User: The target is cytidine deaminase from Ascomycota.

Target sequence: MASLTAEEIELLASKANAAKEAAYCPYSKFRVGAALLTQSGEFFTGANVENASYPVGTCAERVAFGTAVVAGHRRFKAIAVATDIKPPASPCGMCRQFMSEFTTRSFPVYMYDKEMNCSIISMGELLPNSFGPEDFEH

Starting minibinder sequence: GRSFIDELMDEIMRRFGYFIDRYYYDELRDLFEDLYYNYPRYSFEDYLDRFVRFLKRQHGPDYGYRDYALARRMARVFLELLDDWLRRR

Predicted starting complex, target first:
């Protein structure tokens, strides 16, 4: 697991928390913000975008990863996720699978609650038996 | 005639059925009956907690914040439909 500097951790937390303001969540009223740090040191943010048809909605992490991947990034150091509940909430199974496509098992997920208390978990711990790109390698 | 619970199940499955495992349909119906008979004694947070507990049972370790958002939506829809039903009587 690559070490993050104290500055990188602080920026992840503040950017994820600030990103909540961009959420489109009229149906649940539940804001989620995300901040993704690339291996090259760039940050990409996201927030949840709900849809009247719930399955069509996009989670904050997918917005952040999608934007970064489309911008040409393929390697990432960490992601932070911030919500308005206590204790820190983890990504759901579908979002874990999406993130696993672009991350290693050691990739850290920083989870912040409404009071900015942090819980940290690796992708390998979130999705121990994930189906991933290596299942299609030659 | 159809009951409110029958109408509610149809509407909830139309809006949210993609995320509700068929194995849990009877449990969901029992939940709706309990919530209906306790209206309006429960606060919104009580209704929300019941849907959170339901989704935690269905999803187990895969439960996460998207499921919490779903629970909030289900609770709001339940209360809106119930309010509409009571006004139509």
């Amino acid at each position: 697991m690559a070490s993050l500097t104290a500055e990188e951790i602080e920026l992840l937390a503040s950017k994820a928390n600030a990103a909540k303001e961009a959420a489109y969540c009229p149906y649940s009223k539940f804001r989620v913000g995300a901040a993704l740090l690339t291996q090259s040191g760039e940050f990409f943010t996201g927030a949840n975008v709900e849809n009247a048809s719930y399955p069509v909605g996009t989670c904050a992490e997918r917005v952040a990863f999608g934007t970064a991947v489309v911008a040409g990034h393929r390697r990432f150091k960490a992601i932070a996720v911030a919500t308005d509940i206590k204790p820190p909430a983890s990504p759901c199974g579908m979002c874990r699978q999406f993130m696993s496509e672009f991350t290693t098992r050691s990739f850290p997920v920083y989870m912040y609650d409404k009071e900015m208390n942090c819980s940290i978990i690796s992708m390998g711990e979130l999705l121990p038996n994930s189906f991933g790109p290596e299942d299609f390698e030659h | 005639g159809r009951s409110f619970i029958d109408e509610l199940m149809d509407e909830i499955m139309r809006r949210f059925g993609y995320f509700i495992d068929r194995y849990y349909y009877d449990e969901l119906r029992d939940l709706f009956e309990d919530l209906y008979y306790n209206y309006p004694r429960y606060s919104f947070e009580d209704y929300l907690d019941r849907f959170v507990r339901f989704l935690k049972r269905q999803h187990g370790p895969d439960y996460g914040y998207r499921d919490y958002a779903l629970a909030r939506r289900m609770a709001r829809v339940f209360l809106e439909l119930l309010d509409d039903w009571l006004r139509r009587r």

Advisor: All structures and binding effects here are computational predictions, not experimental measurements.

User: Does giving the binder glutamate in place of Phe19 and tyrosine in place of Arg76 strengthen its hold on the target?

Advisor: Yes, predicted binding strengthens, and this mutant becomes the running best. Loop residue 19 keeps touching target Tyr54 but leaves Pro55. In helix 4, Arg76 hydrogen-bonds to target Tyr27's backbone but lies beside the similarly charged Lys29, whereas Tyr76 rests against Ser28 and Lys29. Relieving repulsion may help, though neither substitution is tested alone.

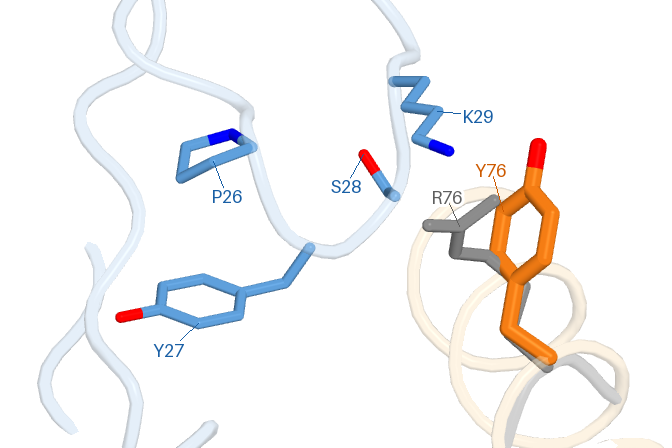
Tyrosine (orange) in place of Arg76 (gray), with target Pro26, Tyr27, Ser28 and Lys29 in blue. Throughout, dashed lines are the polar contacts of just the one model drawn; some don't hold up in repeat predictions, and the text doesn't count them.

User: Is phenylalanine in place of Tyr63 harmful or helpful?

Advisor: Neither, the predictions suggest, so the running best stands. This loop position loses a backbone hydrogen bond to target Arg96 and only grazes the surface. Binder Asp62 gains a salt bridge with that arginine, perhaps compensating.

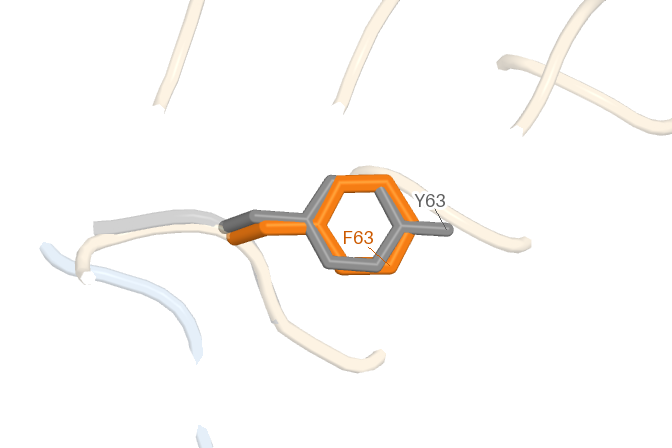
Phenylalanine in place of Tyr63, with no target residue near enough to draw.

User: How do you rate tryptophan in place of Leu70 with alanine in place of Arg72?

Advisor: Very harmful to predicted binding, so neither is kept. In helix 4, Leu70 touches target Tyr54, while Arg72 lies against target Ser28 and Phe30 and hydrogen-bonds to Ser28's backbone. The mutant cannot be placed reliably, so blaming tryptophan's bulk or alanine's short reach is conjecture.

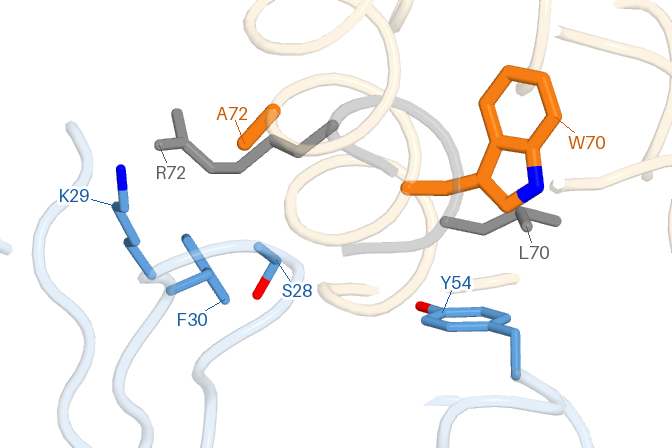
Tryptophan in place of Leu70 and alanine in place of Arg72, with target Ser28, Lys29, Phe30 and Tyr54.

User: Does methionine in place of Leu70 make the association less stable?

Advisor: No, the modelled association becomes more stable, and Met70 joins the running best. Like leucine it touches target Tyr54, where its flexible, unbranched chain may fit more easily. Binder Arg15 gains a backbone hydrogen bond with Tyr54, and binder Glu19 reaches target Pro55. Binder Tyr65 gains target Thr83 but loses Phe30, Val32 and its hydrogen bond to Glu61.

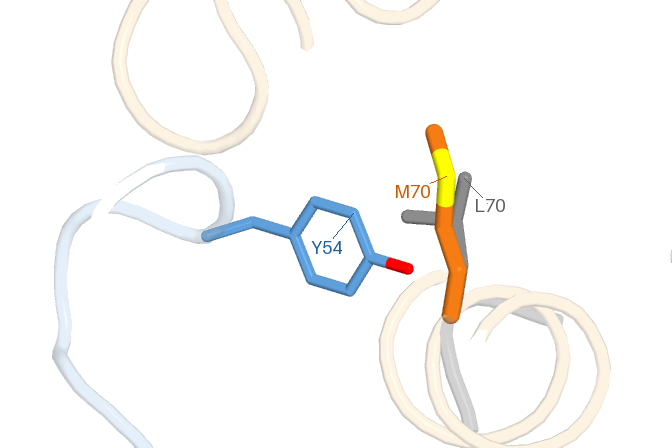
Methionine in place of Leu70, beside target Tyr54.

User: Do tyrosine in place of Phe16 and tryptophan in place of Pro61 strengthen the binder's hold?

Advisor: No, predicted binding gets far weaker, and both are dropped. Phe16, in helix 1, leans on target Tyr54, and the backbone of loop residue Pro61 hydrogen-bonds to target Arg96. Losing proline's rigidity could unsettle that loop, but there is no trustworthy bound structure to show the cause.

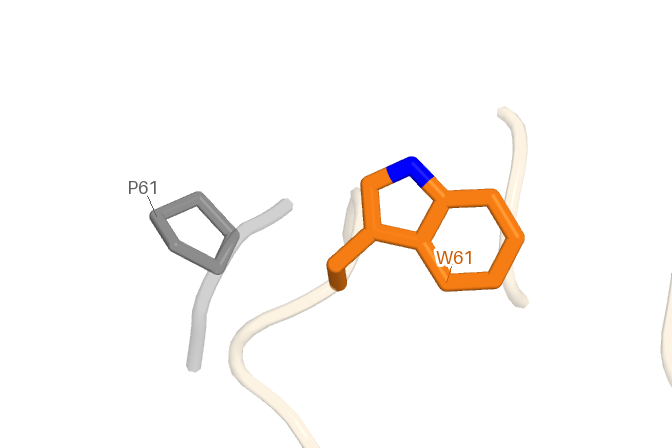
Tryptophan in place of Pro61, with no target residue close enough to show.

User: Is proline in place of Phe16, with leucine in place of Arg72, harmful or helpful?

Advisor: Very harmful, the predictions suggest, so the running best is unchanged. Pro16 gives up target Tyr54 and merely brushes Ser53, while binder Arg15 loses its backbone bond to Tyr54. Proline lacks an amide hydrogen and may distort helix 1. Leu72 still touches target Ser28 and Phe30 but lacks arginine's hydrogen bond, so either substitution could be responsible.

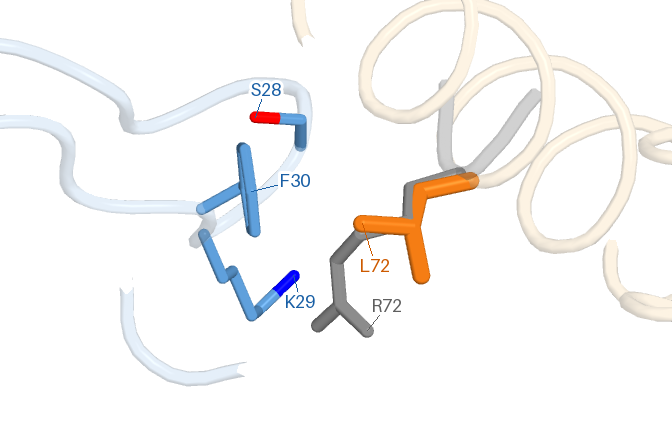
Leucine in place of Arg72, with target Ser28, Lys29 and Phe30.

User: Rate isoleucine in place of Arg66.

Advisor: Most likely very harmful, by prediction, so Arg66 stays. From helix 4, it hydrogen-bonds through its backbone to target Tyr54 and lies along Tyr54, Cys92 and Met94. No dependable arrangement emerges for the mutant, but a short, beta-branched side chain plausibly cannot cover that surface.

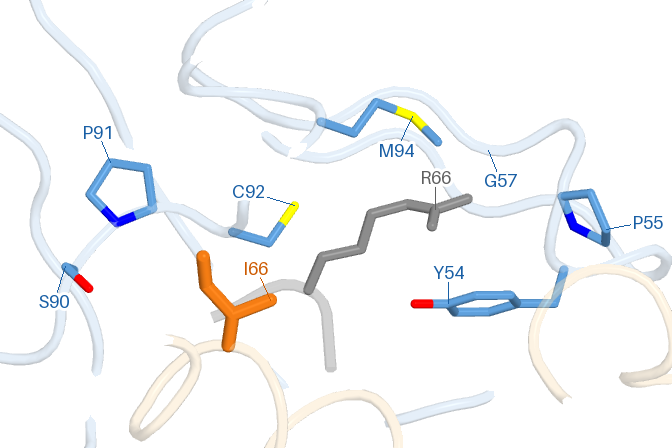
Isoleucine in place of Arg66, overlaid on the earlier design's pose, with target residues including Tyr54, Cys92 and Met94.

User: Does tyrosine in place of Gly64 make the association less stable?

Advisor: Yes, the computed association is far less stable, and glycine stays. Gly64 skims target Ser90, Pro91 and Cys92. Tyrosine settles against Cys92, and binder Tyr63 gains target Ile85 and Ala89, but binder Pro61 and Asp62 lose their backbone hydrogen bonds to target Arg96 and Gly93, respectively. The loop probably needs glycine's small size or flexibility.

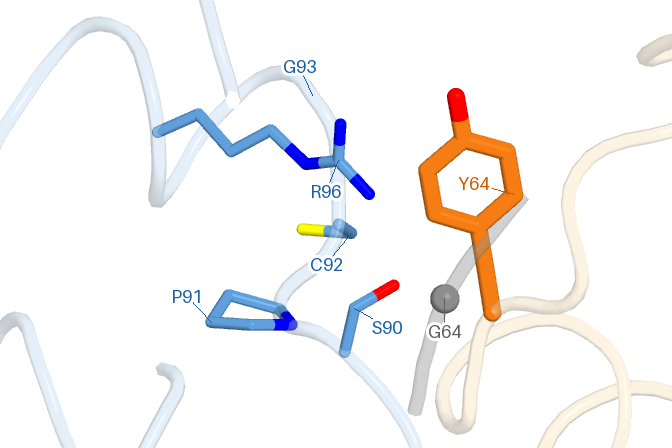
Tyrosine in place of Gly64, with target Ser90 through Gly93 and Arg96.

User: Does tyrosine in place of Glu19 strengthen the binder's hold?

Advisor: No, predicted binding gets much weaker, so Glu19 remains. Glutamate touches target Tyr54 and Pro55, whereas tyrosine keeps only Tyr54. Binder Tyr18 picks up Pro55, but binder Arg15 and Tyr65 lose hydrogen bonds to the backbones of target Tyr54 and Ala89, respectively. The cost may lie in these indirect shifts.

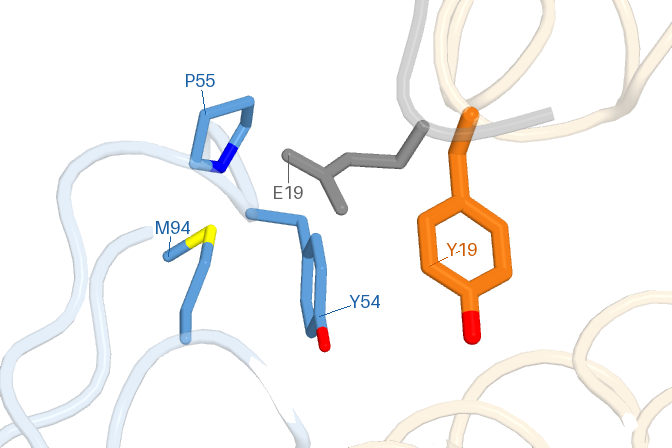
Tyrosine in place of Glu19, with target Tyr54, Pro55 and Met94.

User: Is leucine in place of Ala69 harmful or helpful?

Advisor: Strongly harmful, the predictions suggest, and alanine stays. In helix 4, Ala69 hardly reaches target Ser28, Phe30 and Glu50, while leucine presses against these and Tyr54. Binder Tyr65 regains target Phe30, Val32 and its Glu61 hydrogen bond, but loses its bond to Ala89. The added contacts don't explain the decline; leucine may crowd a tight space.

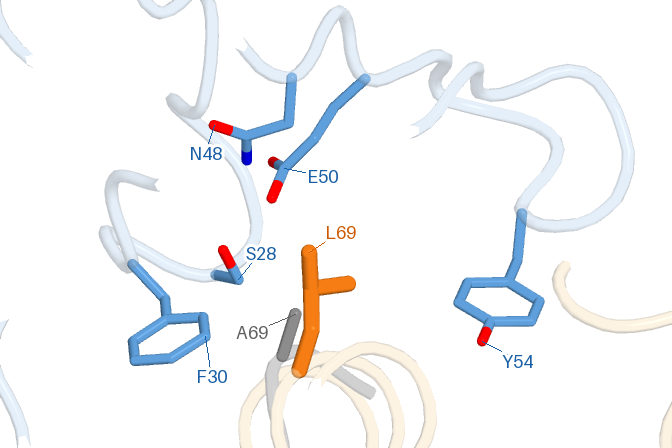
Leucine in place of Ala69, with target Ser28, Phe30, Asn48, Glu50 and Tyr54.

User: Rate tyrosine in place of Asp62 together with tyrosine in place of Arg73.

Advisor: Most likely beneficial, by prediction, and both enter the running best. Loop residue 62 keeps its backbone bond with target Gly93 and now also lies against Arg96 and Leu127. In helix 4, Tyr73 retains target Tyr27, Tyr54 and the hydrogen bond to Ala52's backbone. It nestles against Ala52 but loses Ser28 and the Asn51 bond. Broad rings may cover these patches better, though the credit cannot be divided.

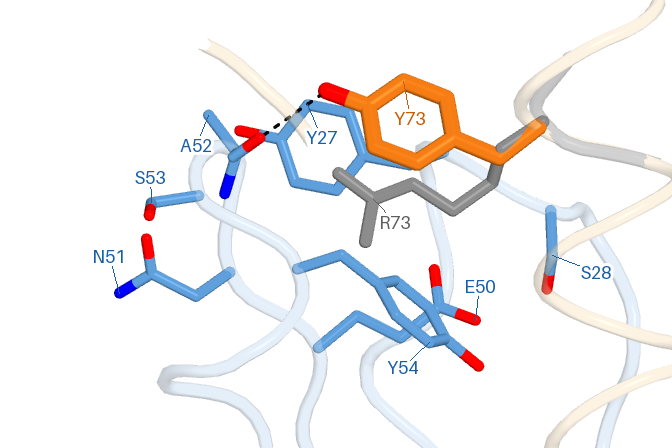
Tyrosine in place of Arg73, with target Tyr27, Ser28 and Glu50 through Tyr54.

User: Do phenylalanine in place of Arg15 and leucine in place of Arg66 make the association less stable?

Advisor: Yes, predicted stability falls sharply, and neither is kept. Position 15 preserves its backbone bond with target Tyr54. Leu66 touches target Cys59 and Cys92 and removes a like-charge pairing with target Arg62, but no longer lies against Tyr54 or bonds to that residue's backbone. Binder Glu19 also loses Tyr54. Given the isoleucine result, losing Arg66 is the likelier cause.

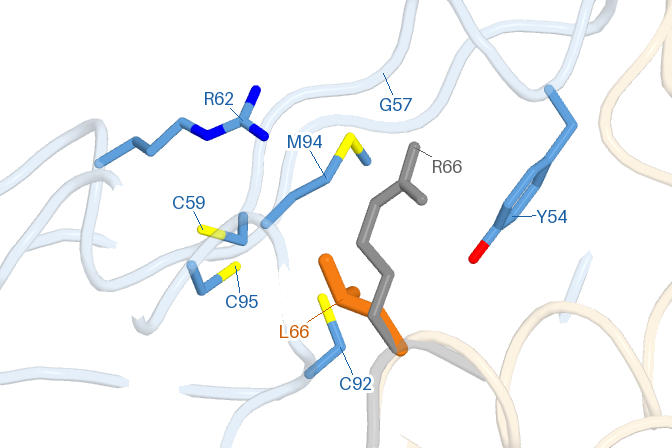
Leucine in place of Arg66, with target residues including Tyr54, Cys59, Arg62 and Cys92.

User: Do tryptophan in place of Tyr68 and arginine in place of Met70 strengthen the binder's hold?

Advisor: No, modelled binding gets far weaker, and the running best stands. In helix 4, either ring at 68 meets target Phe30 and Ile85. Arg70 still touches target Tyr54 but lacks the backbone hydrogen bond Met70 now makes there. Binder Glu19 loses target Tyr54, and binder Arg72 loses target Phe30. These modest changes don't clearly explain so large a drop.

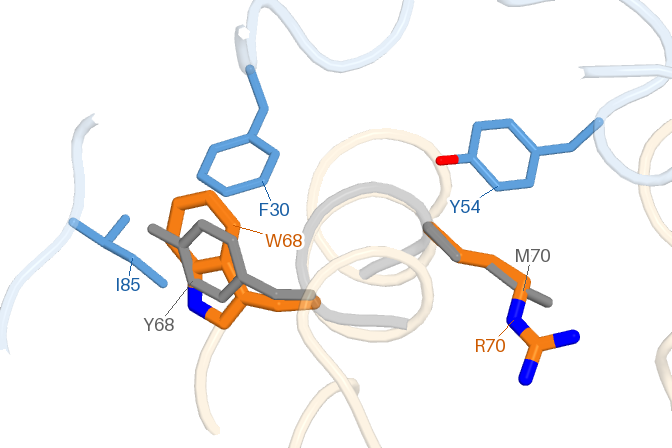
Tryptophan in place of Tyr68 and arginine in place of Met70, with target Phe30, Tyr54 and Ile85.

User: Is leucine in place of Arg15, with phenylalanine in place of Tyr18, harmful or helpful?

Advisor: Neither, apparently: predicted binding is similar, and the running best is retained. Position 15 bonds to target Tyr54 backbone to backbone, which leucine can also do. Loop residue 18 meets target Pro55 with either ring, suggesting its hydroxyl is dispensable.

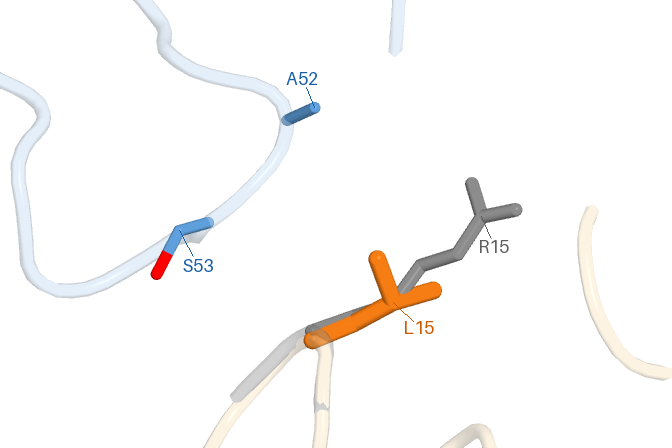
Leucine in place of Arg15, with target Ala52 and Ser53.

User: Rate glutamate in place of Tyr62 with tyrosine in place of Ala69.

Advisor: Very harmful to expected binding, so both are discarded. Glu62 keeps the backbone bond with target Gly93 but gives up Arg96 and Leu127. Where Ala69 touches target Phe30, tyrosine also reaches Ser28, Glu50 and Tyr54, and binder Met70 loses its bond to Tyr54. Crowding at 69 would fit the leucine result, though losing the ring at 62 may contribute.

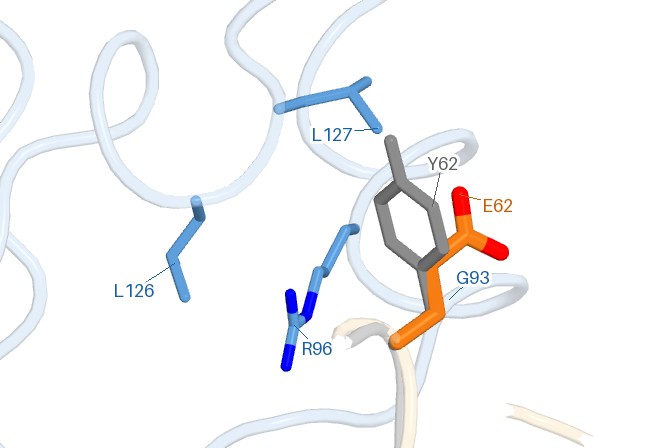
Glutamate in place of Tyr62, with target Gly93, Arg96, Leu126 and Leu127.

User: Do phenylalanine in place of Glu19 and glutamine in place of Met70 make the association less stable?

Advisor: No, computed stability is about the same, and neither is carried forward. Phe19 keeps target Tyr54 and Pro55 and adds Met94. Gln70, unbranched like methionine, preserves the contact and backbone hydrogen bond with Tyr54. Binder Arg66 shifts a hydrogen bond from the backbone of target Tyr54 to that of Gly57. The substitutions may be individually neutral or may offset each other.

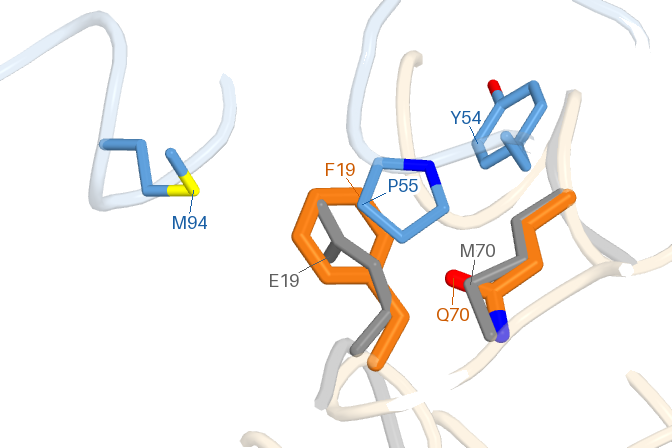
Phenylalanine in place of Glu19 and glutamine in place of Met70, with target Tyr54, Pro55 and Met94.

User: Which design is best overall?

Advisor: The one carrying Glu19, Tyr62, Met70, Tyr73 and Tyr76. It is predicted to bind far better than the start, with a confidently modelled interface.

Its sequence: GRSFIDELMDEIMRRFGYEIDRYYYDELRDLFEDLYYNYPRYSFEDYLDRFVRFLKRQHGPYYGYRDYAMARYMAYVFLELLDDWLRRR

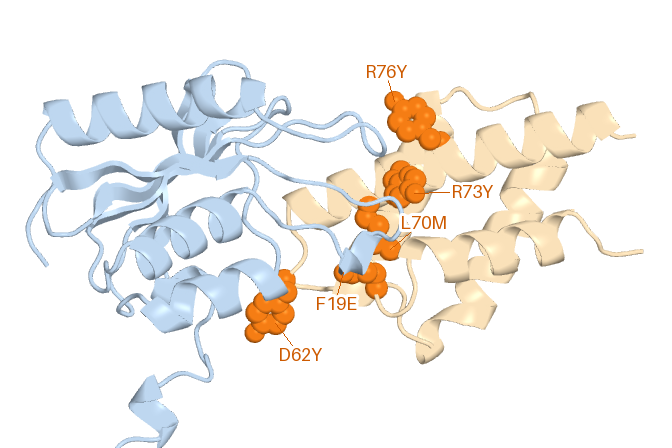
The final complex, with the target pale blue, the binder pale orange and side chains differing from the start as orange spheres.

User: What does this target want from a binder?

Advisor: The predictions favor a binder that surrounds target Tyr54 and covers the Tyr27 to Phe30 loop. Helix 4 carries most of the interface, with long, hydrogen-bonding Arg66, small Ala69 and a flexible, uncharged residue at 70, such as methionine. Tyrosines at 73 and 76 appear suitable, though each arrives with another substitution. Binder Tyr65 makes extensive contacts but is never varied, while Phe16, Tyr68 and Arg72 look worth keeping on the evidence of paired substitutions.

In the binder's loop before helix 4, they favor Gly64, probably Pro61 and an aromatic residue at 62, and intact backbone bonds to target Gly93 and Arg96. Binder positions 15 and 18 appear more tolerant, and 19 accommodates glutamate or, alongside Gln70, phenylalanine.

They disfavor tyrosine at 19 or 64, bulk at 69, branched hydrophobic residues at 66, and possibly tryptophan or arginine at 70. Extra contact is no guarantee of better predicted binding, especially when neighboring backbone hydrogen bonds are lost.